Antibody substitutions at the surface of a bacterial recombinase

The target is a bacterial recombinase family protein, possibly a single domain of it: MADTKSSRVIGYACEDEEIALQVDALRNEGVSIIYMEKNDDLDLRPELDRCLASLTDGDTLIVYGIDRIAKSVRDFITVAVMASGLGASIRSLTQPVDTSGPAGALLVKVLKEVVALEERTLNGPLTERAVS

The starting antibody Fv, with its heavy and light chains each numbered sequentially, is: VH: DVQLQESGPSLVKPSQTLSLTCSVTGDSLLVNLLSWIRKFPGNRLEYMGYVRGDGTAYYNPSLKSRISITRDTSKNQYYLDLNSVTTEDTATYYCANFAGEYWGQGTLVTVSA VL: DIVLTQSPATLSVTPGNSVSLSCRASQSITEELHWYQQKSHESPRLLIKFASSLLSGIPSRFSGSGSGTDFTLSINSVETEDFGMYFCQQYKSFPLTFGGGTKLEIK

Structure prediction before any mutation:
Amino acid sequence: MADTKSSRVIGYACEDEEIALQVDALRNEGVSIIYMEKNDDLDLRPELDRCLASLTDGDTLIVYGIDRIAKSVRDFITVAVMASGLGASIRSLTQPVDTSGPAGALLVKVLKEVVALEERTLNGPLTERAVS
Amino acid sequence: DVQLQESGPSLVKPSQTLSLTCSVTGDSLLVNLLSWIRKFPGNRLEYMGYVRGDGTAYYNPSLKSRISITRDTSKNQYYLDLNSVTTEDTATYYCANFAGEYWGQGTLVTVSA
Amino acid sequence: DIVLTQSPATLSVTPGNSVSLSCRASQSITEELHWYQQKSHESPRLLIKFASSLLSGIPSRFSGSGSGTDFTLSINSVETEDFGMYFCQQYKSFPLTFGGGTKLEIK
């Protein structure tokens, strides 16, 4: 019999005005642990960093919404790519975002290309020209 | 697939600023949380700090205001500045992604008069 | 700061024998502990995440266990390529800290 290590379902939540809603939703998904970020300073996200460092192959990271794990499109794509590189996936409960499986792997690849395009048009050697 | 490589001077004089660069090639999004770690003579490792993709950095309190970790996203480069060095800052300096899966080769920096 | 104490400082072993390396934390770190190997003239190599999760590509003779304050890295049937330094690292609270290391050497 092949030994299947348990794949964890992990929650990440922000301690904000909706913390009870986030925790309830995550618990309904059967998460084994919730990394909870304090609402002291949104620039300081040590619990997210700890959560990402803990991810292993087969893990699923669940968030109530992508706005709870990222401050920008690039920030979200970065988190998703890092999780994927660690063998884990990200799923949102309030948006149709799920990086698991072949469809999720394709999604991550597309998101990487979107970030690369953004960098070339905004910050790269080729300056974006205004559409006029 | 990603590679990290440290670069900078191998010799720095006391009281000067030690400045190192970590260059990231390949799939750079895999290392968008970037750490600096140093290994002293005698095999003691010290976690110096890390920087997120948005530029927010976290520093070991033991280094207080001497340390700065920054990045240039257009160059996929990360920088370590350590001010007012002494001979006790002699170490091998590494950059690594925060999860610890990718490390540079390390660069020995000697602080000597 | 969370202090990680590794023991023994040096462990001499004949290839083929099994060993256990200890890492003890000054306060509970739950399971937020990683194990690294560092051979001479090489960069650290991550072996185990979250106390017991073996990374892909790491030989199955390596295993980790423990939670709270007491953690163990076990190597079944040590091979000559396993000699070197072993470090634990905690991810429970900032600043992240490393243990002092255990040197695994040939007897």

The structures and binding effects described here may be plausible, but all are computed predictions and none is a measurement.

The first mutant combines heavy R52A, heavy Y58K and light K92Y, and ranks far below the starting design, which remains the baseline. In the baseline, heavy R52 forms a salt bridge with target D49 and a hydrogen bond to the backbone of target R45. Heavy Y58 lies against target L44 and P46, and light K92 makes a backbone hydrogen bond to target R50. The mutant cannot be placed on the target with confidence. Alanine cannot supply the salt bridge, which is a likely cost, but the three effects cannot be separated.

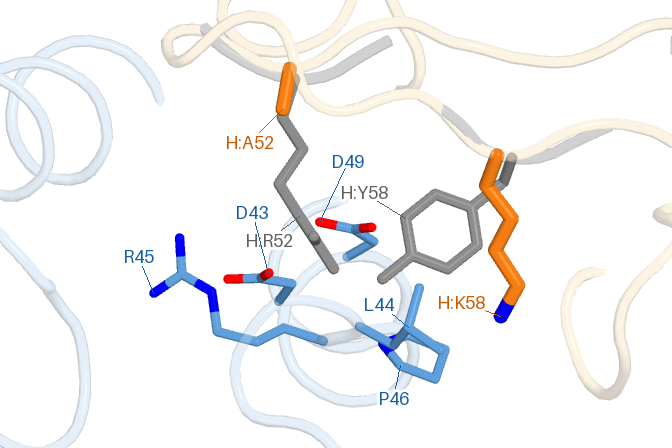
Heavy R52A and Y58K, laid onto the baseline pose near target L44, R45, P46 and D49, with old side chains gray, new ones orange and target residues blue. These views use one predicted model apiece and draw its polar contacts as dashes; only those that persist from model to model count as bonds in the text.

Heavy Y58M with light Y91W is predicted to be deleterious and is dropped. Methionine keeps the contacts with target L44 and P46, while tryptophan keeps those with target R50 and A53 and adds packing against R50. However, the pose shifts, and light F50 and S53 lose touch with target R8 and T56, respectively. Good local contacts may come at a price elsewhere.

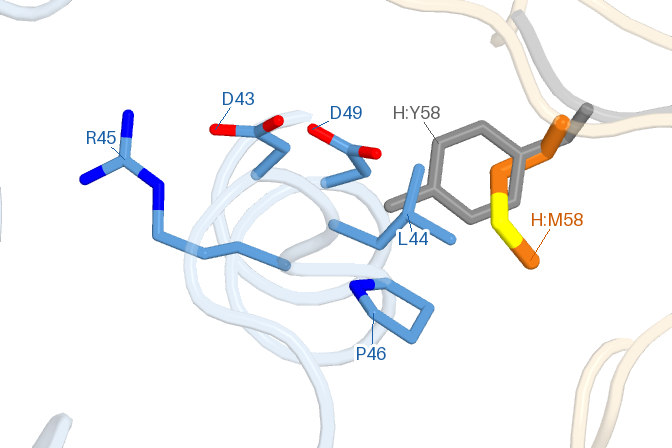
Heavy Y58M beside target L44, P46 and D49.

Heavy L33M, in CDR-H1, is predicted to be neutral and is not retained. Leucine rests against target D49 and M82, and the longer, more flexible methionine also reaches target L52. Heavy L29 picks up target V115 as well. Either hydrophobic side chain seems to fill this space adequately.

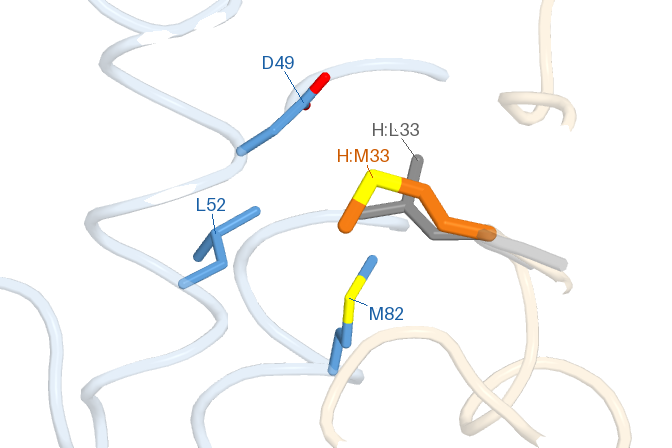
Heavy L33M among target D49, L52 and M82.

With heavy F98S and light F50N, computed binding goes up, and this mutant becomes the baseline. Heavy F98, in CDR-H3, packs against target D49 and A53, whereas serine only grazes A53. Light F50, in CDR-L2, lies against target R8 and S54, whereas asparagine forms a hydrogen bond to the S54 backbone. Some neighboring contacts go, including the bond from light K92 to target R50. Small polar groups may suit this partly charged surface better than bulky rings, although neither substitution is tested alone.

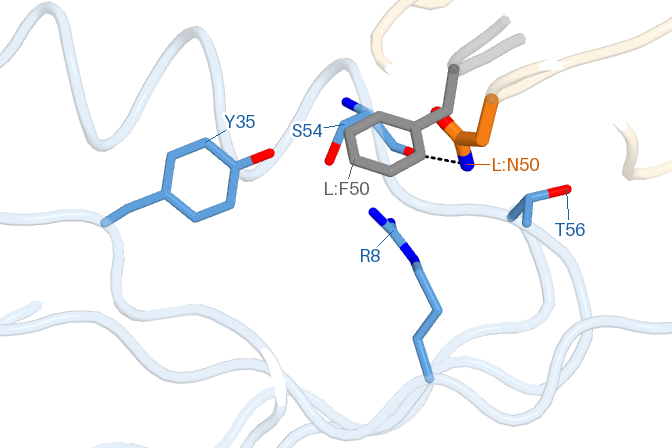
Light F50N near target R8, Y35, S54 and T56.

Light L96F, in CDR-L3, is superior by the score and is carried forward. Leucine makes no consistent contact with the target, and phenylalanine just reaches target R50. An aromatic ring can pair favorably with arginine, but so faint a contact does not fully explain the gain.

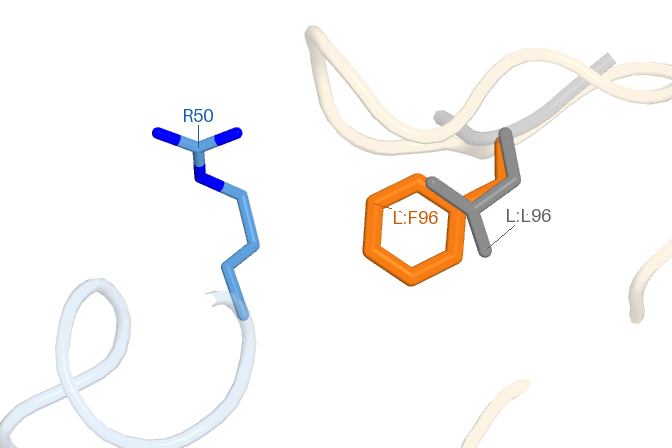
Light L96F beside target R50.

For light L54I, in CDR-L2, computed binding is essentially unchanged, so leucine stays. Isoleucine turns a glancing contact with target T4 into closer packing. That residue is near the start of the target chain, and contact there appears to matter little.

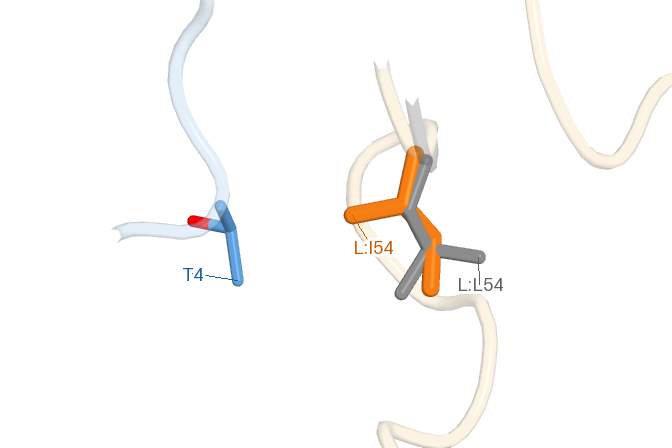
Light L54I beside target T4.

Heavy N32Y together with heavy L33M ranks level with the baseline, and the pair is set aside. Asparagine, in CDR-H1, touches target T78. Tyrosine extends over target L52, T78, V79 and M82 and forms a hydrogen bond with target D75. Meanwhile, methionine at heavy 33 keeps target D49, gains L52 and A53, and gives up M82. The contacts look richer, yet bring no predicted benefit.

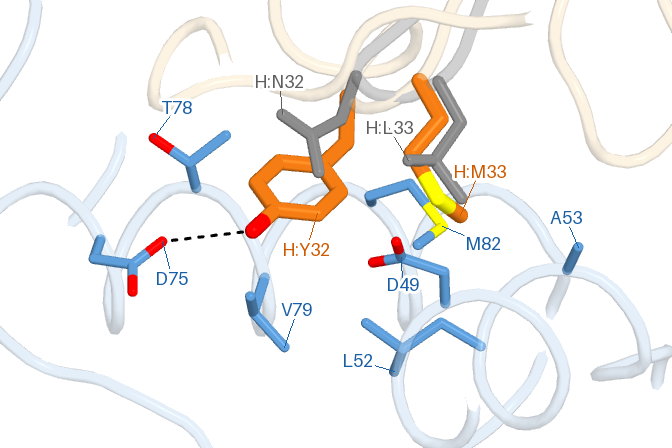
Heavy N32Y and L33M among target D49, L52, A53, D75, T78, V79 and M82.

The combination of heavy L33M, light L55Q and light Y91F is predicted to be beneficial, and all three enter the baseline. Heavy M33 adds target A53 to the existing contacts with D49 and M82. Light L55, in CDR-L2, only brushes target T56, but glutamine has an amide that forms a hydrogen bond with it. At light 91, in CDR-L3, phenylalanine preserves the backbone hydrogen bond to target R50 and packs against R50 and A53 instead of S54. Heavy R52 also settles against target L44. Since heavy L33M is neutral alone in an earlier background, the light chain changes are plausible contributors, but no single substitution can be credited.

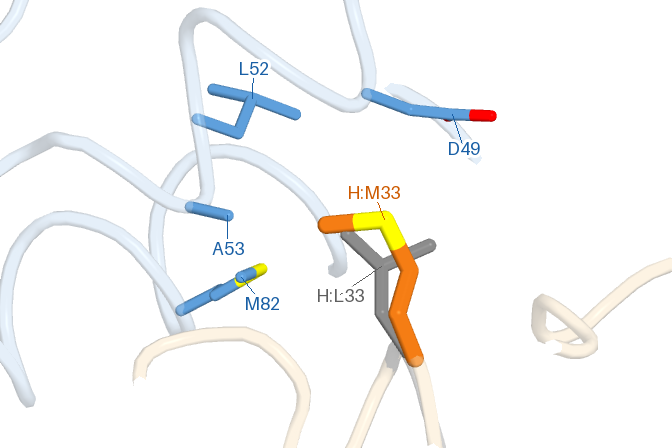
Heavy L33M with target D49, L52, A53 and M82.

Heavy Y50F, in CDR-H2, sends computed binding sharply down and is rejected. Tyrosine both packs against target D49 and forms a hydrogen bond with it. Phenylalanine lacks only the hydroxyl, yet the mutant has no reliable modelled pose. Because this substitution stands alone, it is good evidence that the model depends on that hydroxyl, probably as a donor to the aspartate.

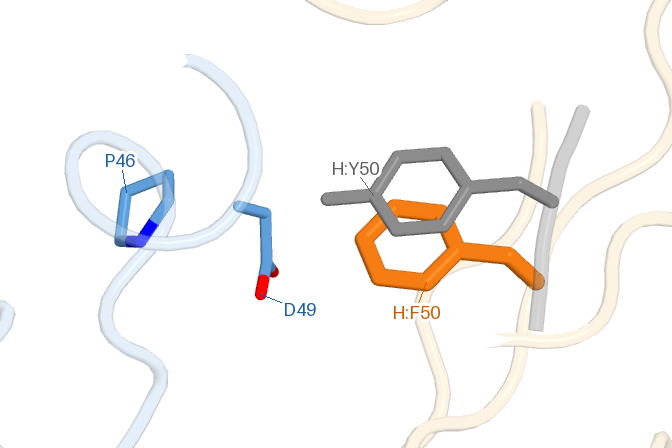
Heavy Y50F near target P46 and D49.

Heavy N32Y paired with light N50F is markedly inferior by the score, and the baseline stands. Tyrosine again covers target L52, T78, V79 and M82, this time without bonding to D75. Phenylalanine at light 50 regains target R8 but forfeits the hydrogen bond to the S54 backbone. The pose moves, separating heavy M33 from target M82, heavy R52 from target L44 and heavy A99 from target L86. The result fits a preference for asparagine at light 50, though the tyrosine may share the responsibility.

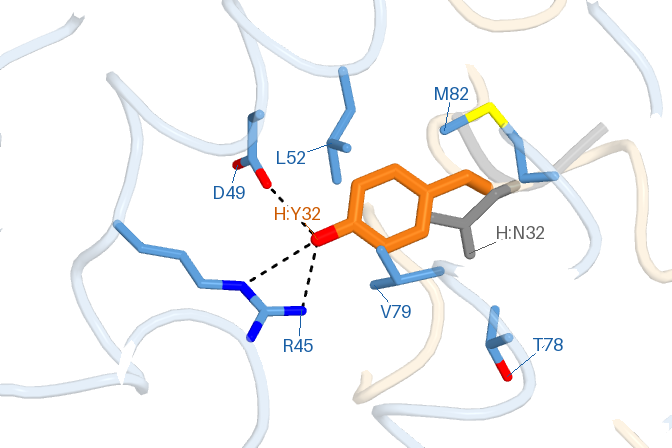
Heavy N32Y near target L52, T78, V79 and M82.

A mutant carrying heavy N32Y, heavy Y50R and light K92R ranks lower and is not kept. Heavy Y32 spreads over the same patch and bonds to target D75. Heavy R50 replaces the tyrosine's hydrogen bond to target D49 with a salt bridge and also bonds to the backbone of target L44. Light R92 gains a backbone hydrogen bond to target R50, though their positive charges remain close. The pose shifts, giving heavy D54 a salt bridge with target R45, but heavy M33 loses target A53 and M82, and heavy R52 stops packing against target L44. The new charge pairs apparently fail to offset the disturbance.

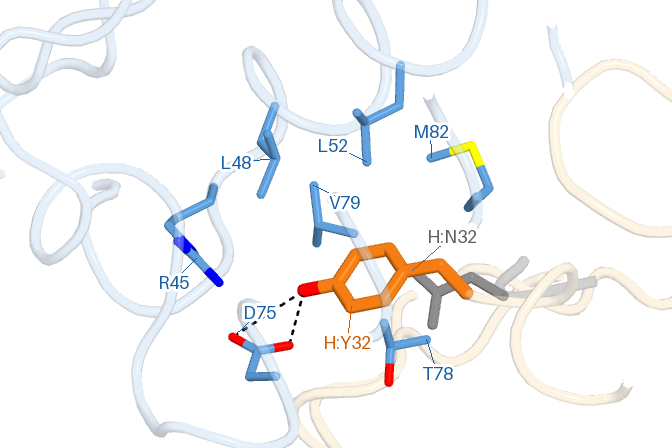
Heavy N32Y near target R45, L52, D75, T78, V79 and M82.

Heavy N32Y and heavy Y50R, without the light chain substitution, are also predicted to be deleterious and are discarded. Both side chains make the same contacts as in the preceding mutant, and the pose again shifts with the same losses. Light K92R is therefore not needed for the decline. Arginine at heavy 50 complements the charge of target D49 but may fit less well than tyrosine. Heavy Y32 is present in each of the last three shifted poses, however, so it may contribute too.

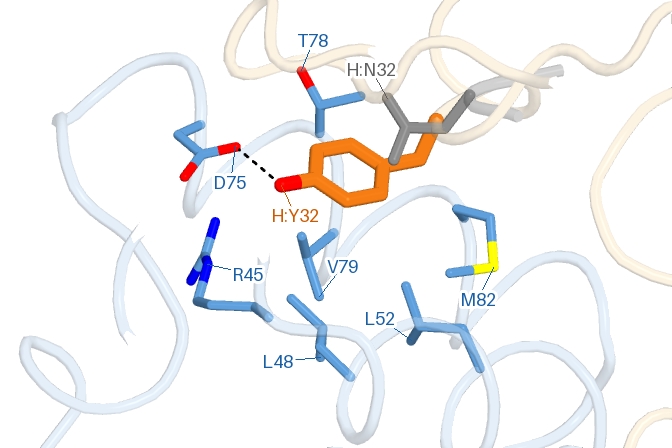
Heavy N32Y beside target L48, L52, D75, T78, V79 and M82.

Light S53A, in CDR-L2, is predicted to be neutral, and serine is retained. Removing the hydroxyl eliminates a hydrogen bond to target S6 and leaves only a faint contact with target T56. Compare heavy Y50F, where losing a hydroxyl has a large effect. The bond here may be worth little because water can readily replace it.

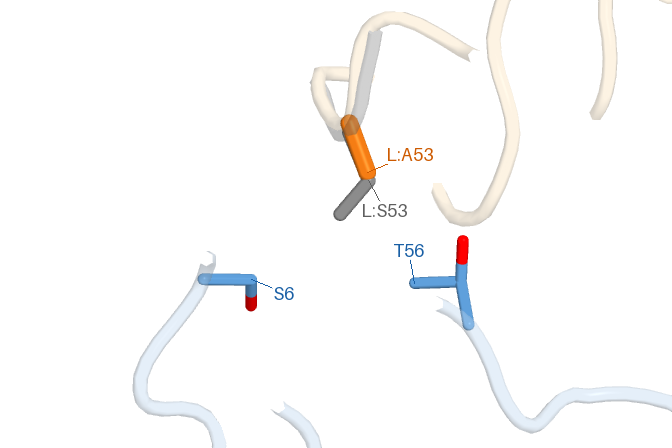
Light S53A near target S6 and T56.

Light K92R on its own ranks about the same as the baseline and is not adopted. Lysine and arginine both put a positive charge near target R50, so any repulsion presumably persists. The bond between light S53 and target S6 also disappears, again without evident cost.

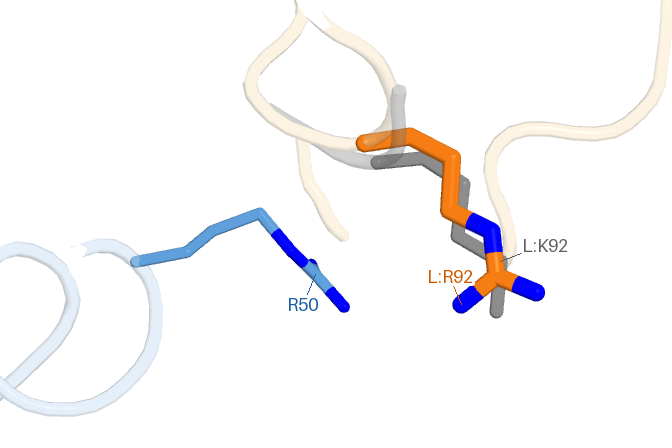
Light K92R beside target R50.

With heavy Y50R and heavy Y58W, both in CDR-H2, computed binding falls steeply, and the baseline is kept. In the baseline, heavy Y50 bonds to target D49, while heavy Y58 bonds to the backbone of target L44 and rests against P46. The mutant yields no trustworthy pose, so its contacts cannot be read. Tryptophan is bulkier and lacks the hydroxyl, and it may compound a poor fit of the arginine.

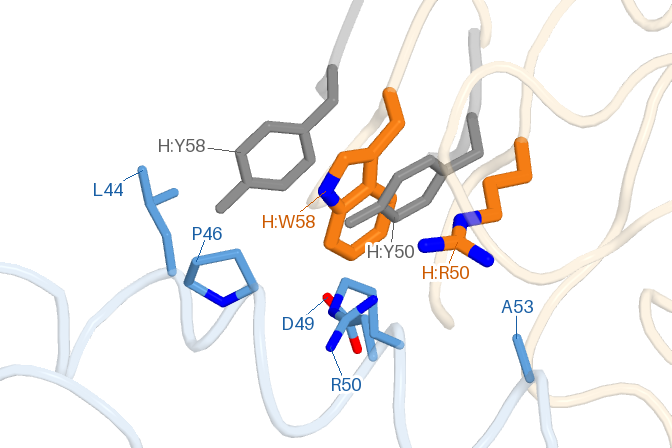
Heavy Y50R and Y58W near target L44, P46, D49, R50 and A53.

The best design carries heavy L33M and F98S with light F50N, L55Q, Y91F and L96F. It ranks far above the starting design and has a confidently predicted interface. Its sequence is: VH: DVQLQESGPSLVKPSQTLSLTCSVTGDSLLVNMLSWIRKFPGNRLEYMGYVRGDGTAYYNPSLKSRISITRDTSKNQYYLDLNSVTTEDTATYYCANSAGEYWGQGTLVTVSA VL: DIVLTQSPATLSVTPGNSVSLSCRASQSITEELHWYQQKSHESPRLLIKNASSLQSGIPSRFSGSGSGTDFTLSINSVETEDFGMYFCQQFKSFPFTFGGGTKLEIK

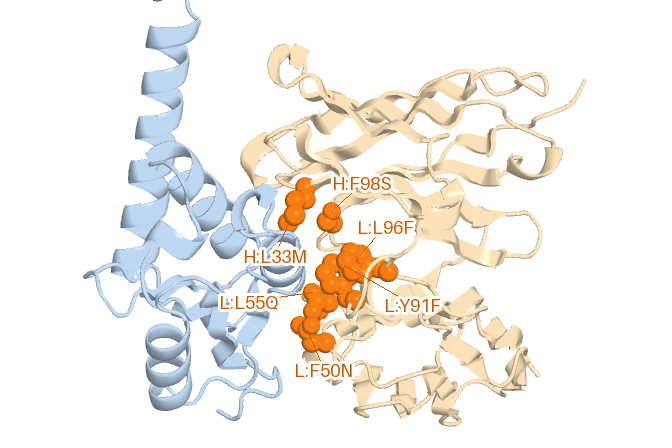
The whole final complex, with the target pale blue, the binder pale orange and side chains that differ from the start as orange spheres.

The predictions favor a binder centered on the target helix bearing D49, R50, A53 and S54. Target D49 is best served by tyrosine at heavy 50, with arginine at heavy 52 supplying a salt bridge and tyrosine at heavy 58 covering target L44 and P46. Every mutant altering these three heavy positions ranks lower, although only Y50F is tested alone. Target R50 is met by phenylalanines at light 91 and 96 and by the negative charge of light E32, which is never varied.

The favored designs also offer amides at light 50 and 55 to the target S54 backbone and T56, a small serine at heavy 98, and leucine or methionine at heavy 33 against target M82. Several of these preferences come from combined substitutions. Contacts with target T4 and S6 seem to count for little, and tyrosine at heavy 32 appears in no improved mutant. The predictions argue against losing the heavy Y50 hydroxyl, against combinations that restore a ring at light 50, and against adding bulk or charge that displaces the established pose.